# Engineering a nanobody against a Caudoviricetes GIY-YIG endonuclease

The target was a GIY-YIG endonuclease from Caudoviricetes: MSLGPTQAHERIDELGLLDASRNPGTYALQVAAPDGVEAVQRQYLTAKGHPLDDGMAERLAACDTVLYVGRSGDVYDRIMDHVDGEVRRASLLEAFDPVDVRGVWPDDDNTDVAERRRAQALAGPATAVWSDGTVF

The starting nanobody, numbered sequentially along its chain, was: QVQLQESGGGLVQAGGSLRLSCVASGRTYIIYSMVWFRQAPGKERKFVAAIFLGEEVDAESVKGRFTISRDNAKNTVHLQMNSLKPEDTAVYYCHSWGSSHFPRYWGKGTQVTVSS

The predicted pose of the binder on its target:
């Protein structure tokens, strides 16, 4: 069940972040990943033309929650790009659909370092986080 | 415990063909997904082809030249390599990602050498 533009807008509004998300920062989307390493690899390989590193696939398959963390100069606009069916997705989102907006951090810088720090902060025993080709 | 054993490598001239096999040995397990990788000297392992139950995916660099197939009766996956080029020279590994029924495993590899 994929997240669409209307649902994403409503979710950001529920978080109280509509205005704040119109600024630079980082964000987290929850994505749908199938159970099991074979299914993760099959879905990723079919979309991307090459498999994931085995350890990354195992982590994505094992966690209850999988997040995609990104950054932008306009976080709201970027989230809408990801959920709009007419905008080509990139990275992990080519293989796994976004299903929820989990957070927006307008106080984070729009930098790779801030994105990685956010991803690391969100990762945990039950939560895998994708950021720029790495899984935490 | 399942072991993967590659065979069929060797020395062949450019333009030639080889057929690699990967046999899963051990108890009577059927391997539903199998991946071929290759590794040239000093390079990282690279994806070649994968077979799942009912479908195949090839790397762009080998598309049209290599065909992956499965013989479930013998629990064997094959890689038919045609129109071989010196750039295909590598150790070829079969790999199973595993499933709820099978652990992840790498084969020991088979050398393919393509001379001009």
């Amino acid at each position: 069940m994929s997240l669409g533009p209307t649902q994403a807008h409503e979710r950001i509004d529920e978080l109280g972040l509509l205005d704040a998300s119109r600024n630079p920062g980082t964000y987290a989307l929850q994505v749908a990943a199938p159970d099991g390493v074979e299914a993760v690899q099959r879905q990723y390989l079919t979309a991307k033309g090459h498999p994931l590193d085995d350890g990354m696939a195992e982590r994505l398959a094992a966690c209850d929650t999988v997040l995609y963390v990104g950054r932008s100069g306009d976080v709201y606009d970027r989230i809408m790009d990801h959920v709009d069916g007419e905008v080509r997705r990139a990275s992990l989102l080519e293989a796994f659909d976004p299903v929820d907006v989990r957070g927006v951090w307008p106080d984070d810088d729009n930098t790779d370092v801030a994105e990685r720090r956010r991803a690391q902060a969100l990762a945990g025993p039950a939560t895998a986080v994708w950021s720029d080709g790495t899984v935490f | 415990q399942v072991q993967l054993q590659e065979s069929g490598g060797g020395l062949v001239q450019a333009g030639g063909s080889l057929r690699l096999s990967c046999v899963a040995s051990g108890r009577t397990y059927i391997i539903y997904s199998m991946v071929w990788f290759r590794q040239a000297p000093g390079k990282e392992r690279k994806f070649v082809a994968a077979i799942f139950l009912g479908e195949e995916v090839d790397a762009e660099s080998v598309k049209g030249r290599f065909t992956i197939s499965r013989d479930n009766a013998k629990n064997t996956v094959h890689l038919q390599m045609n129109s071989l080029k010196p750039e295909d020279t590598a150790v070829y590994y079969c790999h199973s990602w595993g499933s709820s029924h099978f652990p992840r495993y790498w084969g020991k590899g088979t050398q393919v050498t393509v001379s001009s």

All structures and effects described here were computed rather than measured, each effect reflecting how a predictive model rated the interface.

## The charged contacts and their neighbors

The first design changed the nanobody's serine 33 to valine, alanine 50 to lysine and arginine 104 to phenylalanine. Ser33 had hydrogen-bonded to target Glu38, Ala50 had grazed target Leu45, and Arg104 had formed salt bridges with target Asp54 and Glu58. The modelled interface deteriorated sharply, and no reliable pose emerged. Neither valine nor phenylalanine can replace a polar bond to a carboxylate, which probably contributed.

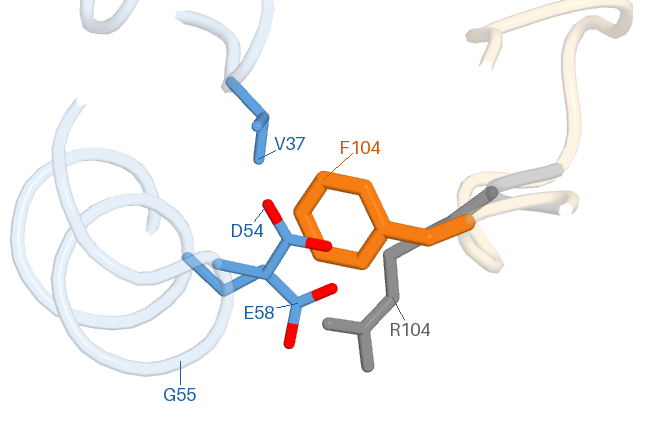
Arginine 104 (gray) to phenylalanine (orange), overlaid on the reference pose near target Asp54 and Glu58 (blue). Here and below, any dashes link polar atoms that lie close in one sampled model; a bond that most other predictions lack is treated as absent in the text.

Next came alanine 50 to methionine and glutamate 55 to aspartate, both in CDR2. Ala50 had bordered target Leu45, while Glu55 had paired with target Arg42. Predicted affinity decreased greatly, leaving the placement uncertain. Methionine may have crowded the interface, or the shorter aspartate may have reached the arginine poorly.

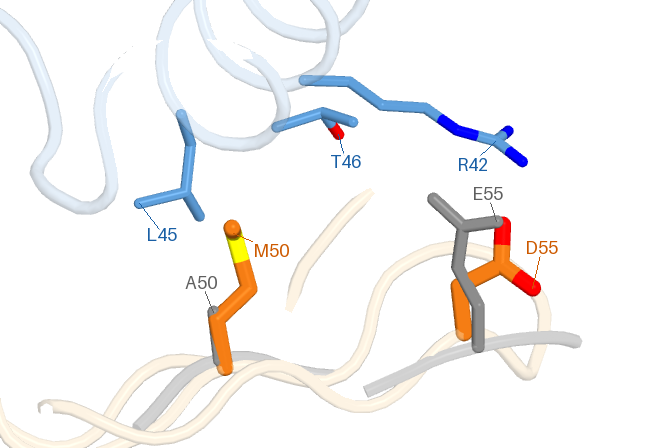
Glutamate 55 to aspartate and alanine 50 to methionine, overlaid on the reference pose near target Arg42 and Leu45.

In CDR3, glycine 98 to arginine was combined with arginine 104 to glutamine. Gly98 had brushed target Glu38, and Arg104 had bridged target Asp54 and Glu58. The pair was computed to be unfavorable. There was no dependable pose, but a positive charge at 98 apparently could not substitute for one at 104.

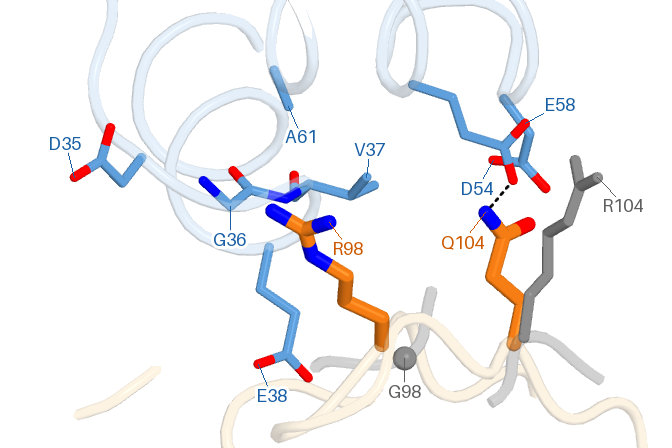
Arginine 104 to glutamine and glycine 98 to arginine, with target Glu38, Asp54 and Glu58.

## CDR1 and CDR2 along the target helix

Another design changed tyrosine 32 to glutamine and valine 57 to isoleucine. Tyr32 had made marginal contact with target Glu38, and Val57 had rested against target Leu45. This was predicted to be strongly deleterious. The nanobody could not be placed reliably, and the original contacts offered no clear explanation.

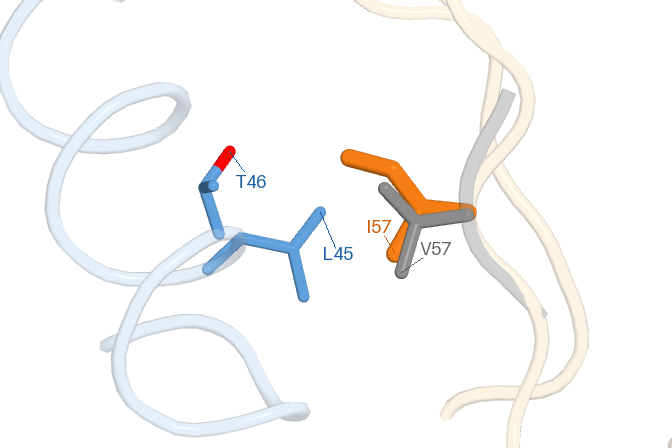
Valine 57 to isoleucine, overlaid on the reference pose near target Leu45 and Thr46.

Tyrosine 32 to arginine was paired with phenylalanine 52 to tyrosine. Tyr32 had skimmed target Glu38, while Phe52 had lain against target Arg42. Predicted affinity fell steeply, with no trustworthy pose. Either the new charge or the added hydroxyl may have been hard to accommodate.

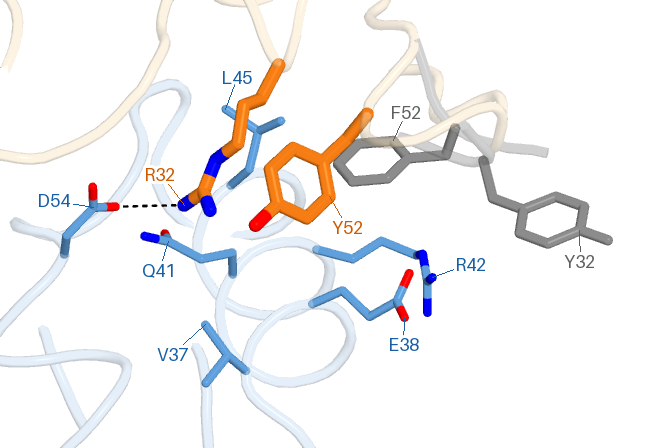
Phenylalanine 52 to tyrosine and tyrosine 32 to arginine, with target Glu38 and Arg42.

The following design changed leucine 53 to proline, valine 57 to isoleucine and glycine 98 to serine. Leu53 and Gly98 had only grazed target Arg42 and Glu38, respectively, whereas Val57 had packed against target Leu45. The modelled interface improved greatly, and this design replaced the starting nanobody as the reference. The Pro53 backbone hydrogen-bonded to target Arg42, while Ile57 and Ser98 kept their predecessors' contacts. Elsewhere, nanobody Trp97 gained packing against target Glu38, and Arg104 lost its salt bridge to target Asp54. Proline may have stiffened CDR2 in a useful shape, and isoleucine may have filled more space, but neither effect was isolated.

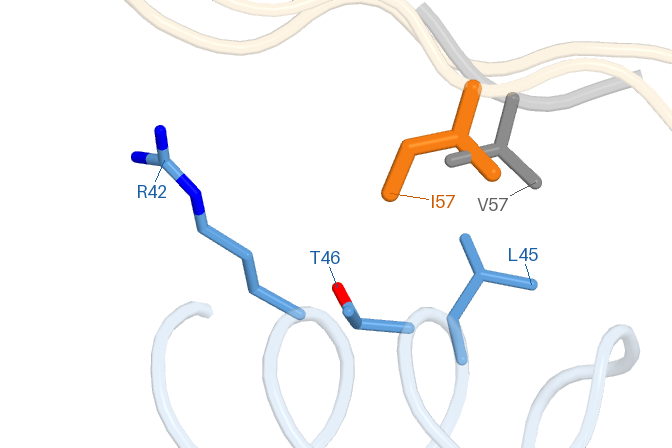
Valine 57 to isoleucine, with target Arg42, Leu45 and Thr46.

## Around Trp97 in CDR3

Proline 53 to glutamine was then joined by tryptophan 97 to histidine. Pro53 had bonded through its backbone to target Arg42; Trp97 had contacted target Glu38, Gln41 and Pro51 and hydrogen-bonded to target Asp54. The combination was computed to be highly unfavorable and gave no convincing pose. A smaller ring and a looser loop were both plausible causes.

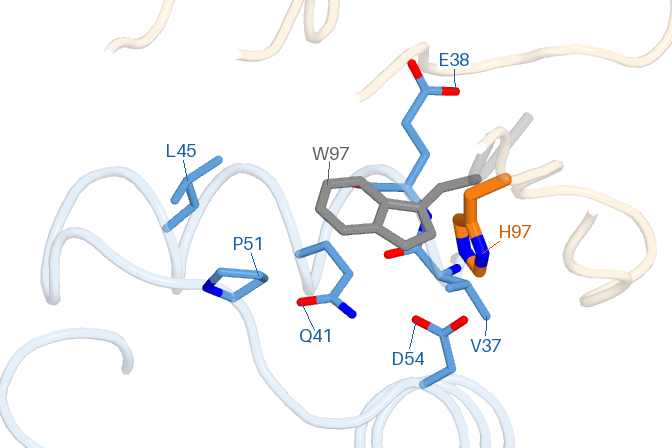
Tryptophan 97 to histidine, overlaid on the reference pose near target Gln41, Pro51 and Asp54.

The same contacts were at stake in changing proline 53 to histidine and tryptophan 97 to leucine. A large decrease in predicted affinity followed. His53 merely brushed target Glu38, and Leu97 packed only against target Gln41. Arg104 regained its salt bridge to target Asp54, apparently too little to offset the lost hydrogen bonds and packing.

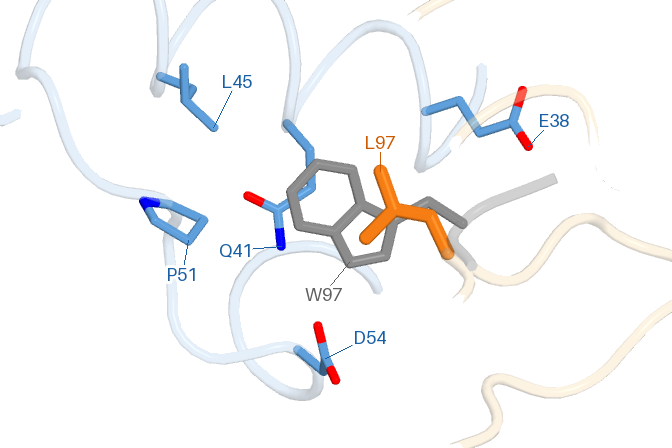
Tryptophan 97 to leucine, with target Glu38, Gln41, Pro51 and Asp54.

Phenylalanine 52 to glutamate accompanied tryptophan 97 to threonine. In the reference, Phe52 had covered target Glu38, Arg42 and Leu45, adjoining the patch under Trp97. The modelled interface deteriorated severely, and no pose was credible. Removing both rings probably sacrificed much packing, and target Glu38 may have repelled the glutamate.

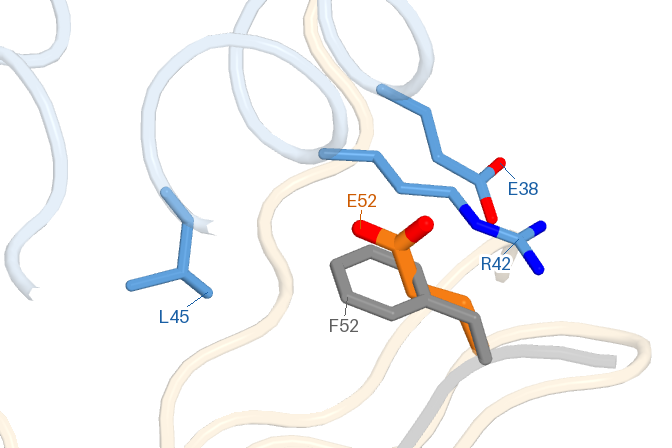
Phenylalanine 52 to glutamate, overlaid on the reference pose near target Glu38, Arg42 and Leu45.

A further design changed tryptophan 97 to phenylalanine, proline 103 to aspartate and arginine 104 to glycine. Trp97 had bonded to target Asp54, Pro103 had skirted target Val37, Asp54 and Glu58, and Arg104 had paired with that glutamate. The set was predicted to be deleterious. Phe97 retained only target Gln41, and Asp103 and Gly104 made no lasting contacts. Nanobody Phe47 gained packing against target His50, while Glu55 traded packing against target Arg42 for a hydrogen bond to target Thr46. CDR3 probably became a poorer match for the acidic surface.

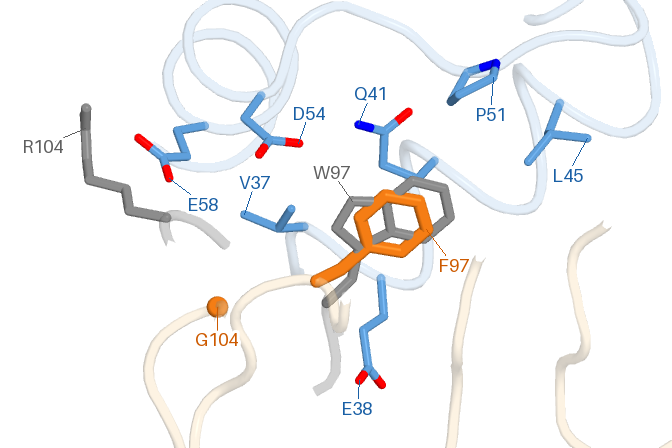
Tryptophan 97 to phenylalanine and arginine 104 to glycine, with target Gln41, Asp54 and Glu58.

## The loops facing target Glu38

Serine 33 to asparagine was tried with serine 98 to tyrosine. Ser33 had hydrogen-bonded to target Glu38, which Ser98 had scarcely reached. The replacements were computed to be very unfavorable. No reliable pose remained, perhaps because the larger side chains lacked room.

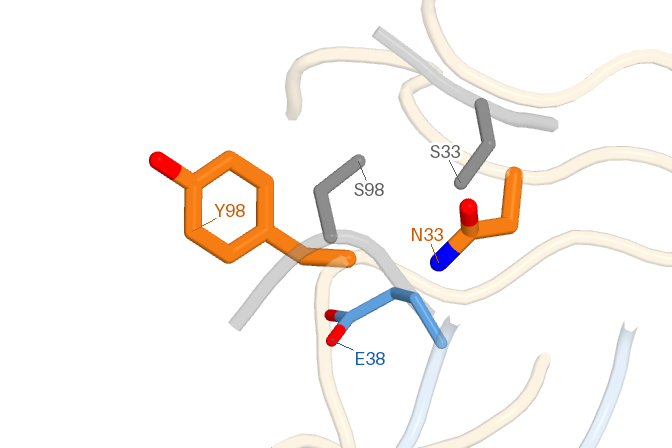
Serine 33 to asparagine and serine 98 to tyrosine, with target Glu38.

The next design changed serine 33 to aspartate and phenylalanine 52 to leucine. Both original residues had contacted target Glu38. Predicted affinity decreased sharply, and the placement was unresolved. Aspartate would put a like charge beside the glutamate, and leucine lacks the ring's flat surface; either could have contributed.

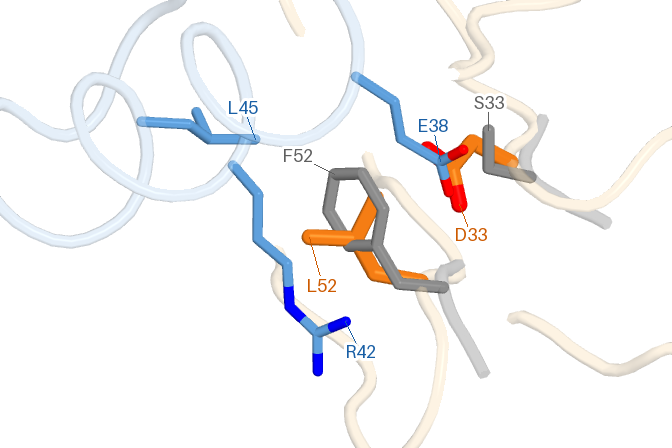
Phenylalanine 52 to leucine and serine 33 to aspartate, overlaid on the reference pose near target Glu38 and Arg42.

Serine 33 to proline, phenylalanine 52 to glycine and proline 53 to methionine came together. Between them, the old residues had engaged target Glu38, Arg42 and Leu45. The result was predicted to be severely deleterious, without a dependable pose. Loss of the hydroxyl and ring was possibly compounded by altered loop shapes.

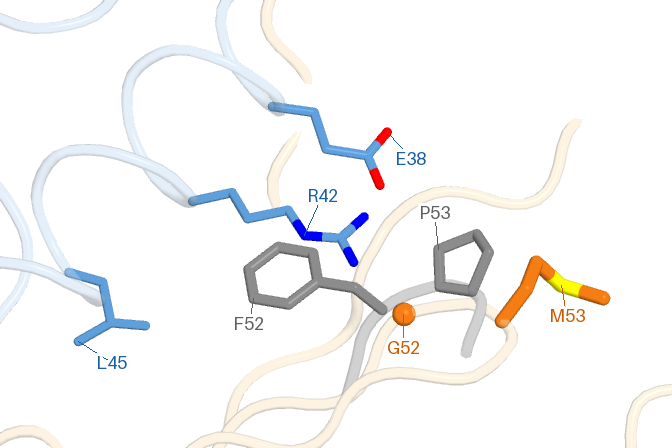
Proline 53 to methionine and phenylalanine 52 to glycine, overlaid on the reference pose near target Arg42 and Leu45.

## The margins of the interface

Another design changed alanine 50 to glycine, serine 98 to tyrosine and proline 103 to serine. All had made only glancing contacts: Ala50 with target Leu45, Ser98 with target Glu38, and Pro103 with target Val37, Asp54 and Glu58. The modelled interface deteriorated greatly, and the pose became uncertain. Added flexibility or the bulk of tyrosine might have been responsible.

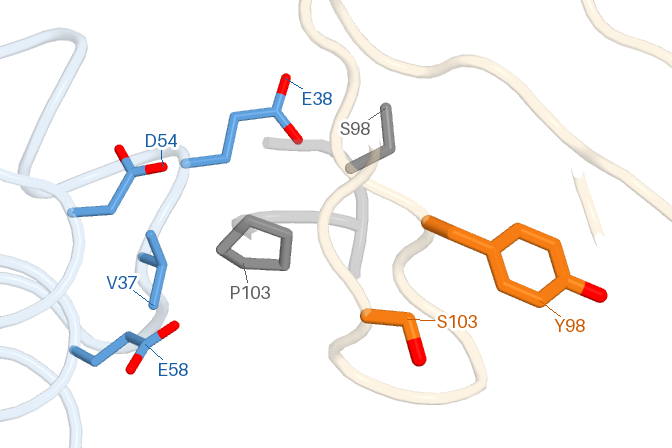
Proline 103 to serine and serine 98 to tyrosine, overlaid on the reference pose near target Val37, Glu38 and Glu58.

Tyrosine 32 to glutamine was next combined with glycine 54 to asparagine. Neither nanobody residue had consistently touched the target in the reference. Predicted affinity increased, and this design became the reference. The new residues made no steady contact either, but Ser98 now hydrogen-bonded to target Glu58, and Arg104 recovered its salt bridge to target Asp54. Meanwhile, Phe52 lost its packing against target Leu45, Pro53 its bond to target Arg42, and Trp97 its packing against target Glu38. The benefit therefore seemed indirect. Gln32 had earlier appeared in a strongly deleterious pair, suggesting that the surrounding sequence mattered.

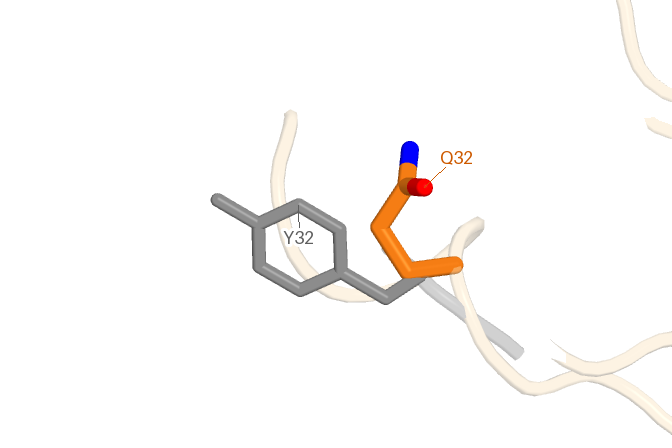
Tyrosine 32 to glutamine, with no target residue near enough to be drawn.

Serine 98 to proline was paired with arginine 104 to asparagine. Ser98 had bonded to target Glu58, and Arg104 had bridged target Asp54 and Glu58. This design was computed to be strongly unfavorable. Pro98 packed against target Val37, Asn104 hydrogen-bonded to target Glu58, and Phe52 returned to target Leu45. These contacts probably could not make up for the lost salt bridges and serine hydroxyl.

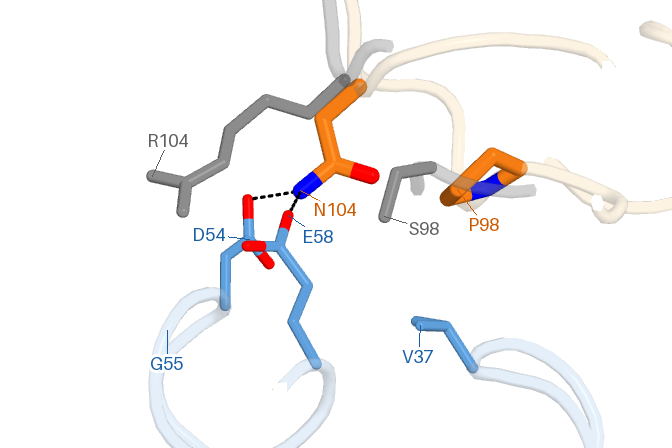
Arginine 104 to asparagine and serine 98 to proline, with target Val37, Asp54 and Glu58.

## The interface as a whole

The best design carried tyrosine 32 to glutamine, leucine 53 to proline, glycine 54 to asparagine, valine 57 to isoleucine and glycine 98 to serine. Its interface was confidently modelled and greatly improved over the start.

Its sequence was: QVQLQESGGGLVQAGGSLRLSCVASGRTYIIQSMVWFRQAPGKERKFVAAIFPNEEIDAESVKGRFTISRDNAKNTVHLQMNSLKPEDTAVYYCHSWSSSHFPRYWGKGTQVTVSS

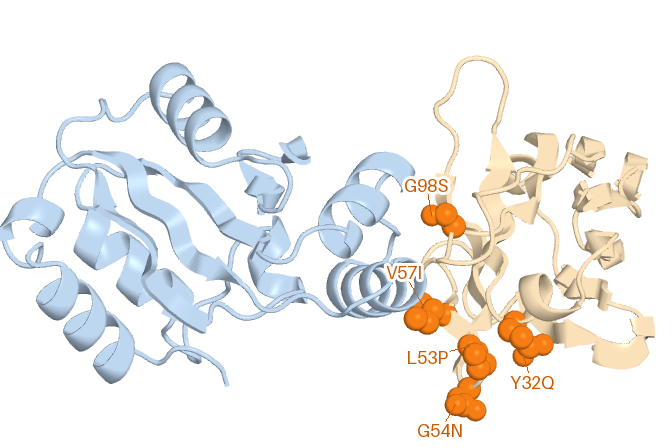
The final complex, with the target pale blue, the nanobody pale orange and the replaced side chains as orange spheres.

The predictions favored polar partners for the target's charges. Nanobody His95, Ser98 and Arg104 offered hydrogen bonds and positive charge to target Asp54 and Glu58, the small Ser33 bonded to target Glu38, and Glu55 paired with target Arg42. Aromatic and aliphatic side chains supplied the packing: framework Phe37 and Phe47 against target Pro51, Phe47 and Ile57 against target Leu45, Phe52 against target Glu38 and Arg42, and Trp97 against target Val37 and Gln41.

The predictions disfavored every design that shrank the nanobody's Trp97, removed the charge at 104, placed a bulky residue at 98, or replaced Ser33, Ala50, Phe52, Pro53 or Glu55. Because replacements always came in groups, these preferences remained inferences for any single position.